# Changing an antibody against ThiS, step by step

The surface this antibody Fv covers on ThiS, a sulfur carrier protein from Chlorobiaceae, takes in the last strand, the glycine-rich tail that follows it, and several neighbouring loops. All structures and effects on binding here are a prediction model's guesses, presumably sensible but never measured.

Target sequence: MICITLNGEKREFPSGSSVADLLKLECAALQKVAVVVNENIVRADERASVMLQDNDQVEILVFAGGG

Starting design: VH: QVQLVQSGAEVKKPGASVKVSCKASGYISTTSDIHWVRQAPGQRLEWMGWILLYSGRTRYSQKFQDRVTITRDTSTTTAYMELSSLRSEDTAVYYCALYLRSDNDEIKAIWGQGTMVTVSS VL: DIVMTQSPDSLAVSLGERATINCKSSQSLDSGYDDDFLLAWYQQKPGQPPNLLIYWGSTRASGVPDRFSGSGSGTDFTLTISSLQAEDVAVYYCHQYYGLTATFGGGTKVEIK

Antibody residues are marked HC (heavy chain) or LC (light chain) and numbered sequentially along each chain; unmarked residues belong to the target. Each step is made on the running best, initially the starting design, which has no reliably predicted position on ThiS.

## 1. What comes of HC D to Y at position 33 with HC L to W at position 100?

Predicted binding is essentially unchanged, and the starting design stays. With or without these aromatic side chains, the antibody cannot be placed reliably, so there are no contacts to compare.

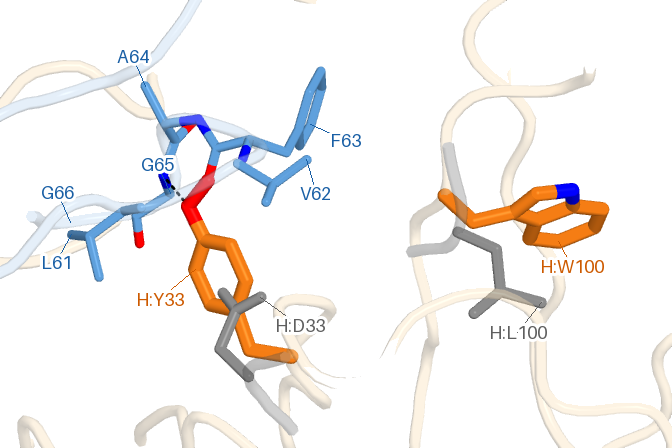
HC D to Y at position 33 and L to W at position 100, with old side chains gray, new ones orange and target residues L61 to G66 blue. Throughout, dashed lines are the polar contacts of just the one model drawn; only those that persist from model to model count as bonds in the text.

## 2. How about LC Y to F at position 97 with LC G to S at position 99?

Predicted binding is improved, and both changes enter the running best. A definite pose appears: LC F97 rests against F63 and makes backbone hydrogen bonds with G65 and G66, while the LC S99 backbone pairs with G65. Glycines leave their backbone accessible, which suits such pairing. Neither change can be credited separately.

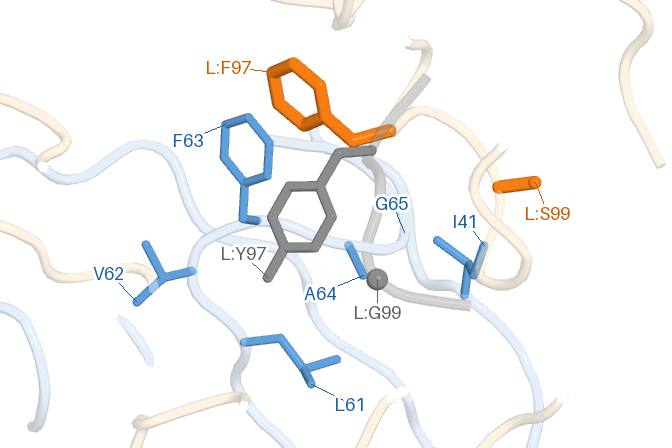
LC Y to F at position 97 and G to S at position 99, with target I41 and L61 to G65.

## 3. What follows from HC D to L at position 105 with LC L to Y at position 100?

Predicted binding is reduced, so both are dropped. HC D105 only grazes L30 and Q31, whereas LC L100 nestles against V36, I41 and G65. Tyrosine may be too bulky for that hydrophobic patch, though the variant offers no dependable pose to check.

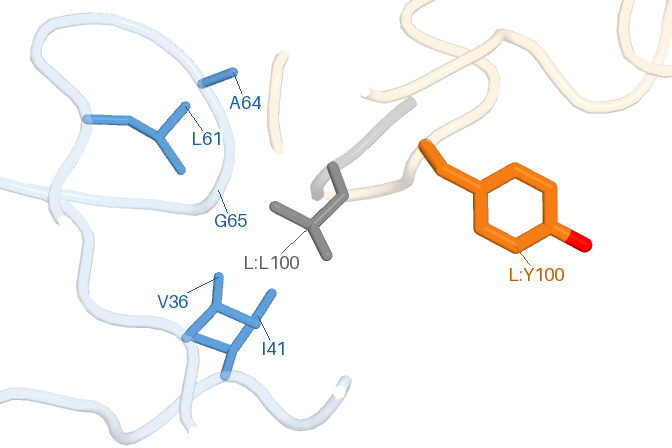
LC L to Y at position 100, laid onto the earlier pose, with target V36, I41 and G65.

## 4. What does HC L to E at position 100 do?

Predicted binding is greatly improved, making this the running best. Leucine and glutamate both merely brush V62, so direct contact does not explain it. Elsewhere, HC T31 gains backbone pairing with V62, HC D33 meets F63, and LC W56 hydrogen-bonds to the G67 backbone, while HC R57 loses its salt bridge to E59. Glutamate may act indirectly, by shifting how the loops sit.

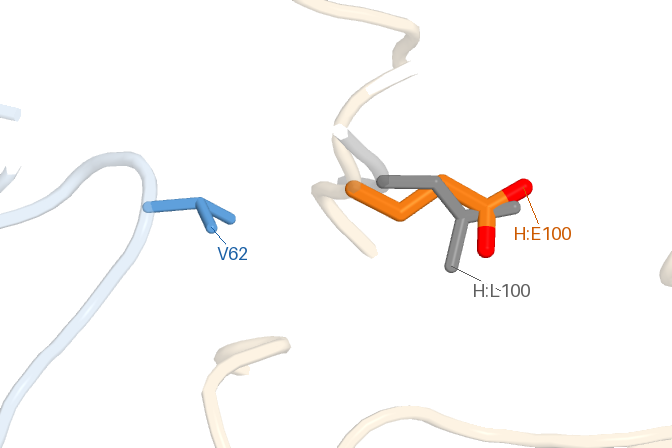
HC L to E at position 100, beside target V62.

## 5. What happens with LC F to Y at position 37?

Predicted binding is about unchanged, and the running best keeps phenylalanine. Neither ring makes lasting contact with ThiS, so the added hydroxyl has no evident target partner.

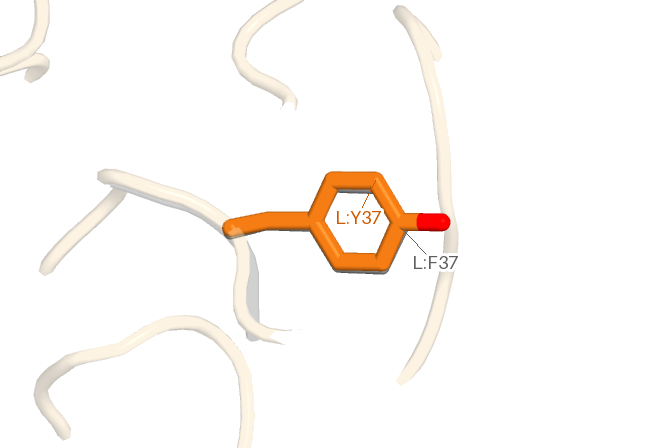
LC F to Y at position 37, with no target residue near enough to draw.

## 6. How do HC D to G at position 33 and LC L to P at position 100 fare?

Predicted binding is sharply reduced, and neither is kept. HC D33 lies against L61 and F63 and hydrogen-bonds to the backbone of V62, F63 and A64; glycine has no side chain for this. Proline may distort the loop facing V36 and I41. Either could explain why the pose becomes uncertain.

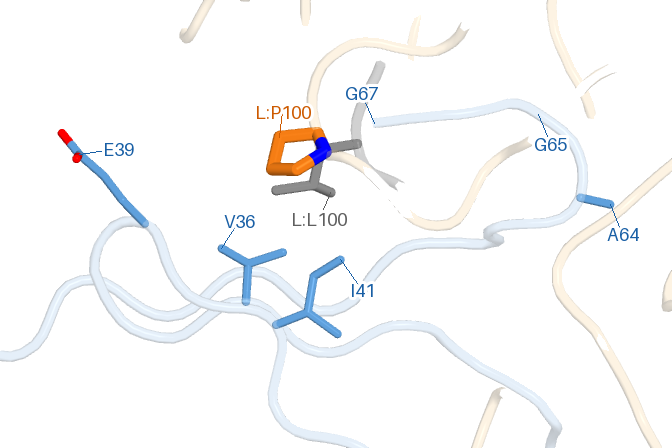
LC L to P at position 100, near target V36, I41 and G65.

## 7. What about HC S to N at position 32 with LC Y to N at position 98?

The pair leaves predicted binding much reduced and is discarded. HC S32 hardly reaches V62, but LC Y98 lies against R43 and hydrogen-bonds to it through its own backbone. Asparagine lacks that broad ring, which may help explain why no reliable pose remains.

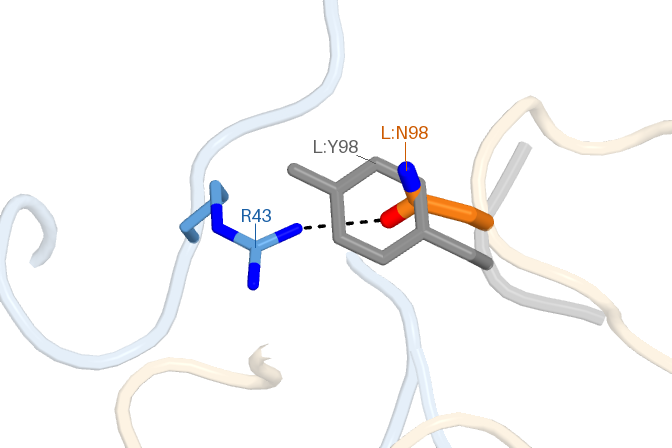
LC Y to N at position 98, beside target R43.

## 8. What is the effect of LC S to L at position 99?

Predicted binding is greatly reduced, so serine stays. LC S99 pairs backbone to backbone with G65, as leucine could in principle, yet the variant cannot be placed with confidence. The larger side chain may crowd or reshape the loop.

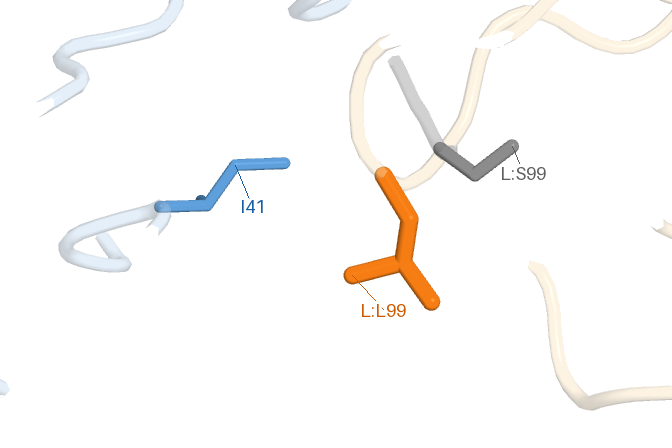
LC S to L at position 99, near target I41.

## 9. Where do HC T to K at position 30 and HC I to Y at position 107 lead?

Predicted binding is strongly reduced, and both are set aside. HC K30 trades a backbone hydrogen bond to N7 for a salt bridge with E9. HC Y107 keeps isoleucine's contact with F63, adds A64 and bonds to the V62 backbone. However, HC T31 and HC D33 lose their own bonds to V62, which may outweigh the gains.

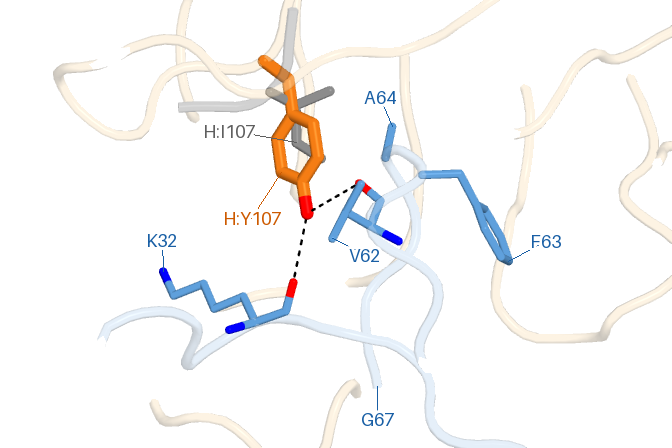
HC I to Y at position 107, with target V62, F63 and A64.

## 10. What results from HC Y to F at position 99 with LC L to D at position 100?

Predicted binding is reduced; the running best stands. The pose shifts, and HC F99 meets L30 where tyrosine covers V62 and F63. LC D100 gives up V36 and I41 and only skims G65 and G66, plausibly because a carboxylate is ill suited to hydrophobic neighbours.

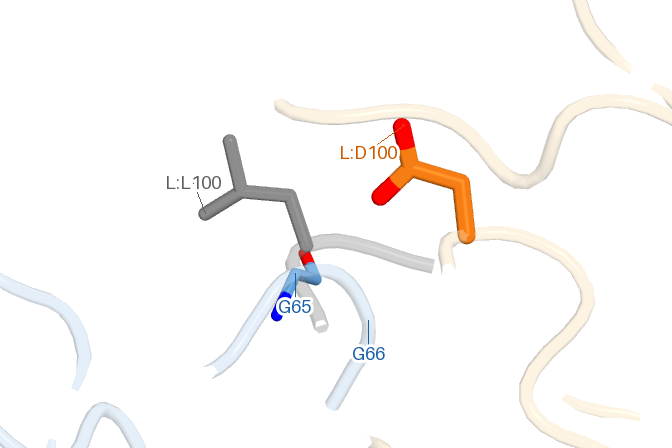
LC L to D at position 100, with the old binder laid onto the new pose beside target G65 and G66.

## 11. How does the design take HC L to E at position 52 with HC Y to L at position 99?

Predicted binding is severely reduced, and neither carries forward. HC L52 sits against E59 and L61, so glutamate there may be repelled by E59. The other change removes the ring lying against V62 and F63. Without a trustworthy pose, both explanations remain tentative.

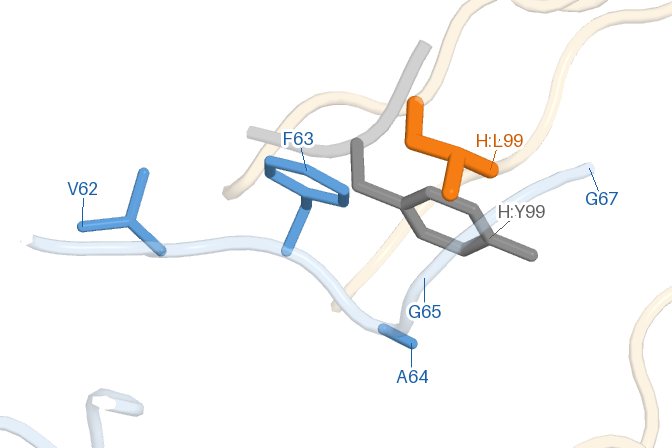
HC Y to L at position 99, with target V62, F63 and A64.

## 12. What does HC W to M at position 50 bring?

Predicted binding is greatly reduced, so tryptophan remains. Its broad ring covers L61 and A64, while methionine keeps no stable contact. HC T31 and HC D33 also lose their bonds to V62, and new salt bridges from HC R57 and HC R59 to E59 apparently cannot compensate.

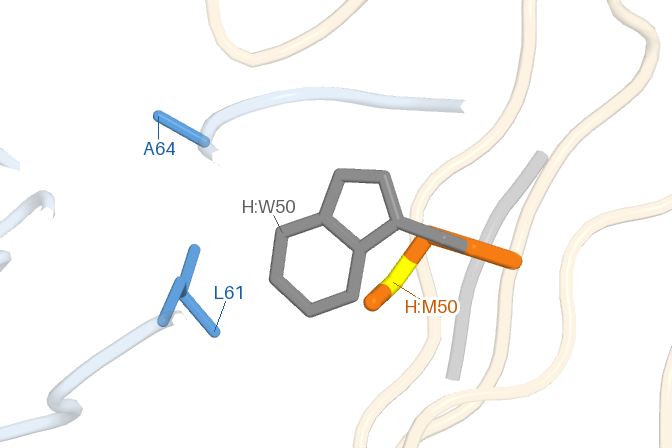
HC W to M at position 50, with target L61 and A64.

## 13. What about LC L to V at position 38 with LC F to W at position 97?

Together they leave predicted binding sharply reduced and are dropped. LC V38 touches G65 instead of G66. LC W97 reaches F63 and A64 but loses backbone pairing with G65 and G66, and HC T31 and HC D33 lose their bonds to V62. The larger ring may displace the tail.

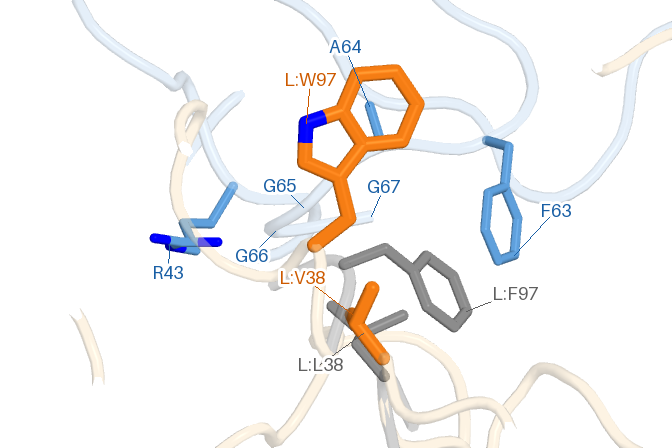
LC F to W at position 97 and L to V at position 38, with target R43 and F63 to G67.

## 14. How do HC D to Q at position 33 and LC F to L at position 97 turn out?

Predicted binding is reduced, and neither is retained. Longer and uncharged, HC Q33 only brushes L61 and A64, without aspartate's hydrogen bonds. LC L97 still meets F63 and pairs with G65, but not G66. New contacts with G8, E9 and G67 seem insufficient to repay these losses.

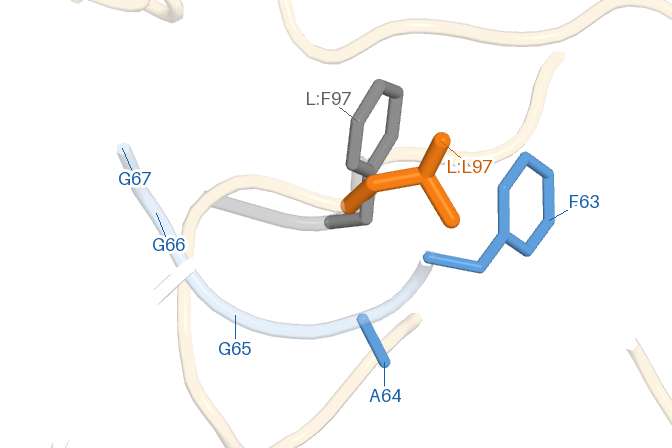
LC F to L at position 97, with target F63 to G67.

## 15. What comes of HC S to E at position 55 with HC E to F at position 100?

Predicted binding is much reduced, leaving the running best as it is. HC S55 touches N7 and hydrogen-bonds to E59, so glutamate would bring like charges together. The other change removes the glutamate gained in step 4. Either may account for the lack of a settled pose.

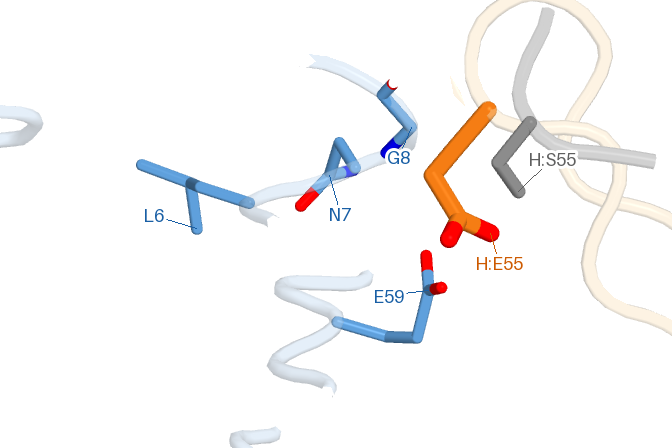
HC S to E at position 55, laid onto the earlier pose, with target L6, N7, G8 and E59.

## 16. What happens with LC Y to D at position 98?

Predicted binding is strongly reduced, so tyrosine stays. Aspartate forms a salt bridge with R43, but the pose moves and HC D33 loses its bonds to V62 and F63. A ring against this arginine appears to position the antibody better than an opposite charge does.

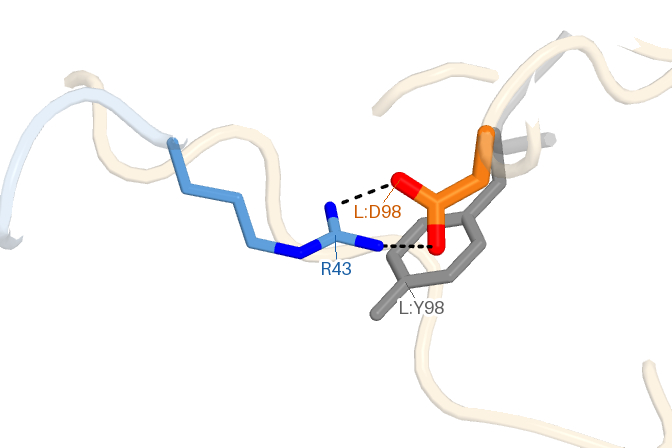
LC Y to D at position 98, beside target R43.

## 17. What follows from HC S to R at position 32 with HC W to F at position 50?

Predicted binding is greatly reduced, and both are discarded. Neither new side chain holds a target contact, so tryptophan's cover of L61 and A64 is gone, as is the pairing of HC T31 with V62. Phenylalanine may be too small, though the arginine could also contribute.

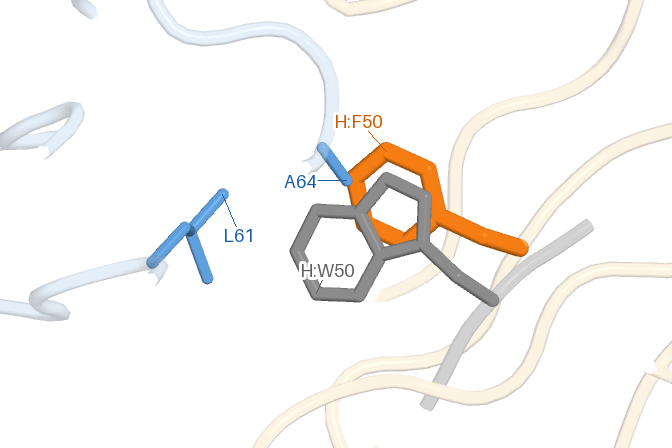
HC W to F at position 50, with target L61 and A64.

## 18. How do HC R to K at position 101 and LC F to Y at position 37 fare?

Predicted binding is improved, and both join the running best. HC K101 keeps arginine's hydrogen bond to the K32 backbone but lies against Q31, V33 and V62 instead of L30. HC D105 gains a bond to that backbone too, and HC R57 regains its salt bridge with E59. LC Y37 has no lasting target contact and is neutral alone in step 5, so the slimmer lysine is the likelier cause.

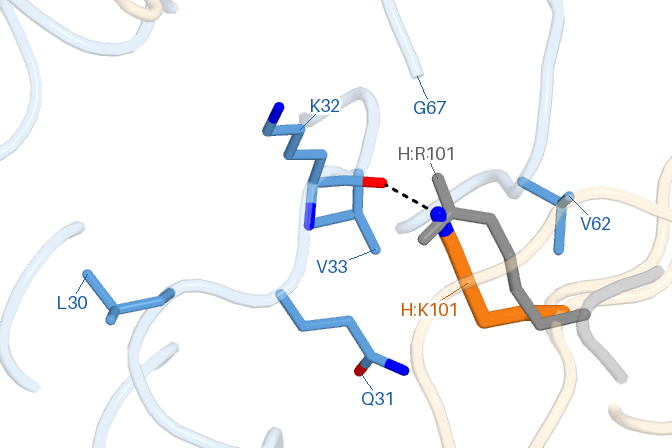
HC R to K at position 101, with target L30 to V33, V62 and G67.

## Which design is best overall?

The design from step 18 leads, with predicted binding greatly improved over the start. Its changed residues are HC E100, HC K101, LC Y37, LC F97 and LC S99.

Final design: VH: QVQLVQSGAEVKKPGASVKVSCKASGYISTTSDIHWVRQAPGQRLEWMGWILLYSGRTRYSQKFQDRVTITRDTSTTTAYMELSSLRSEDTAVYYCALYEKSDNDEIKAIWGQGTMVTVSS VL: DIVMTQSPDSLAVSLGERATINCKSSQSLDSGYDDDYLLAWYQQKPGQPPNLLIYWGSTRASGVPDRFSGSGSGTDFTLTISSLQAEDVAVYYCHQFYSLTATFGGGTKVEIK

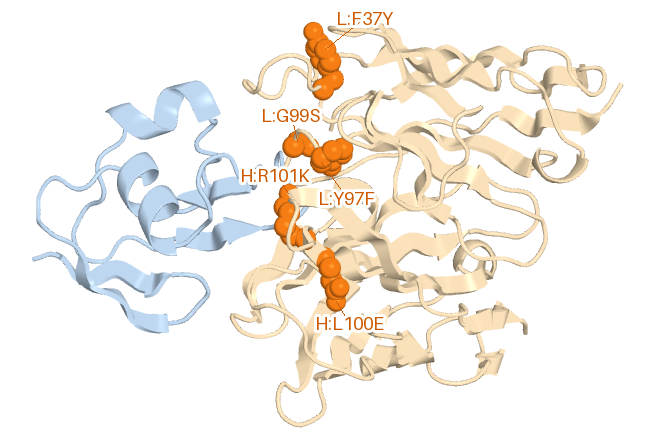
The whole final complex, with the target pale blue, the binder pale orange and side chains that differ from the start as orange spheres.

## What does this target want from a binder?

The predictions favor a grip on the backbone from V62 to G67. HC T31, LC F97 and LC S99 pair with it through their own backbones, while the short, acidic HC D33 and the indole of LC W56 add hydrogen bonds. Small serine is preferred to leucine at LC position 99.

Around that grip, they favor fitted hydrophobic side chains: broad HC W50 over L61 and A64; HC Y99, HC I107 and LC F97 around F63; and aliphatic LC L100 against V36 and I41. At the edges, they favor aromatic LC Y98 against R43, small, polar HC S55 beside E59, and HC K101 along Q31 to V33. HC E100 helps despite scarcely meeting the target.

The predictions argue against extra bulk beside the tail, acidic side chains facing E59 or the V36 and I41 patch, and salt bridges gained at the cost of backbone hydrogen bonds. Preferences at HC positions 50 and 100 and LC positions 98 and 99 rest on single changes; the others, drawn from paired changes or contacts alone, are less certain.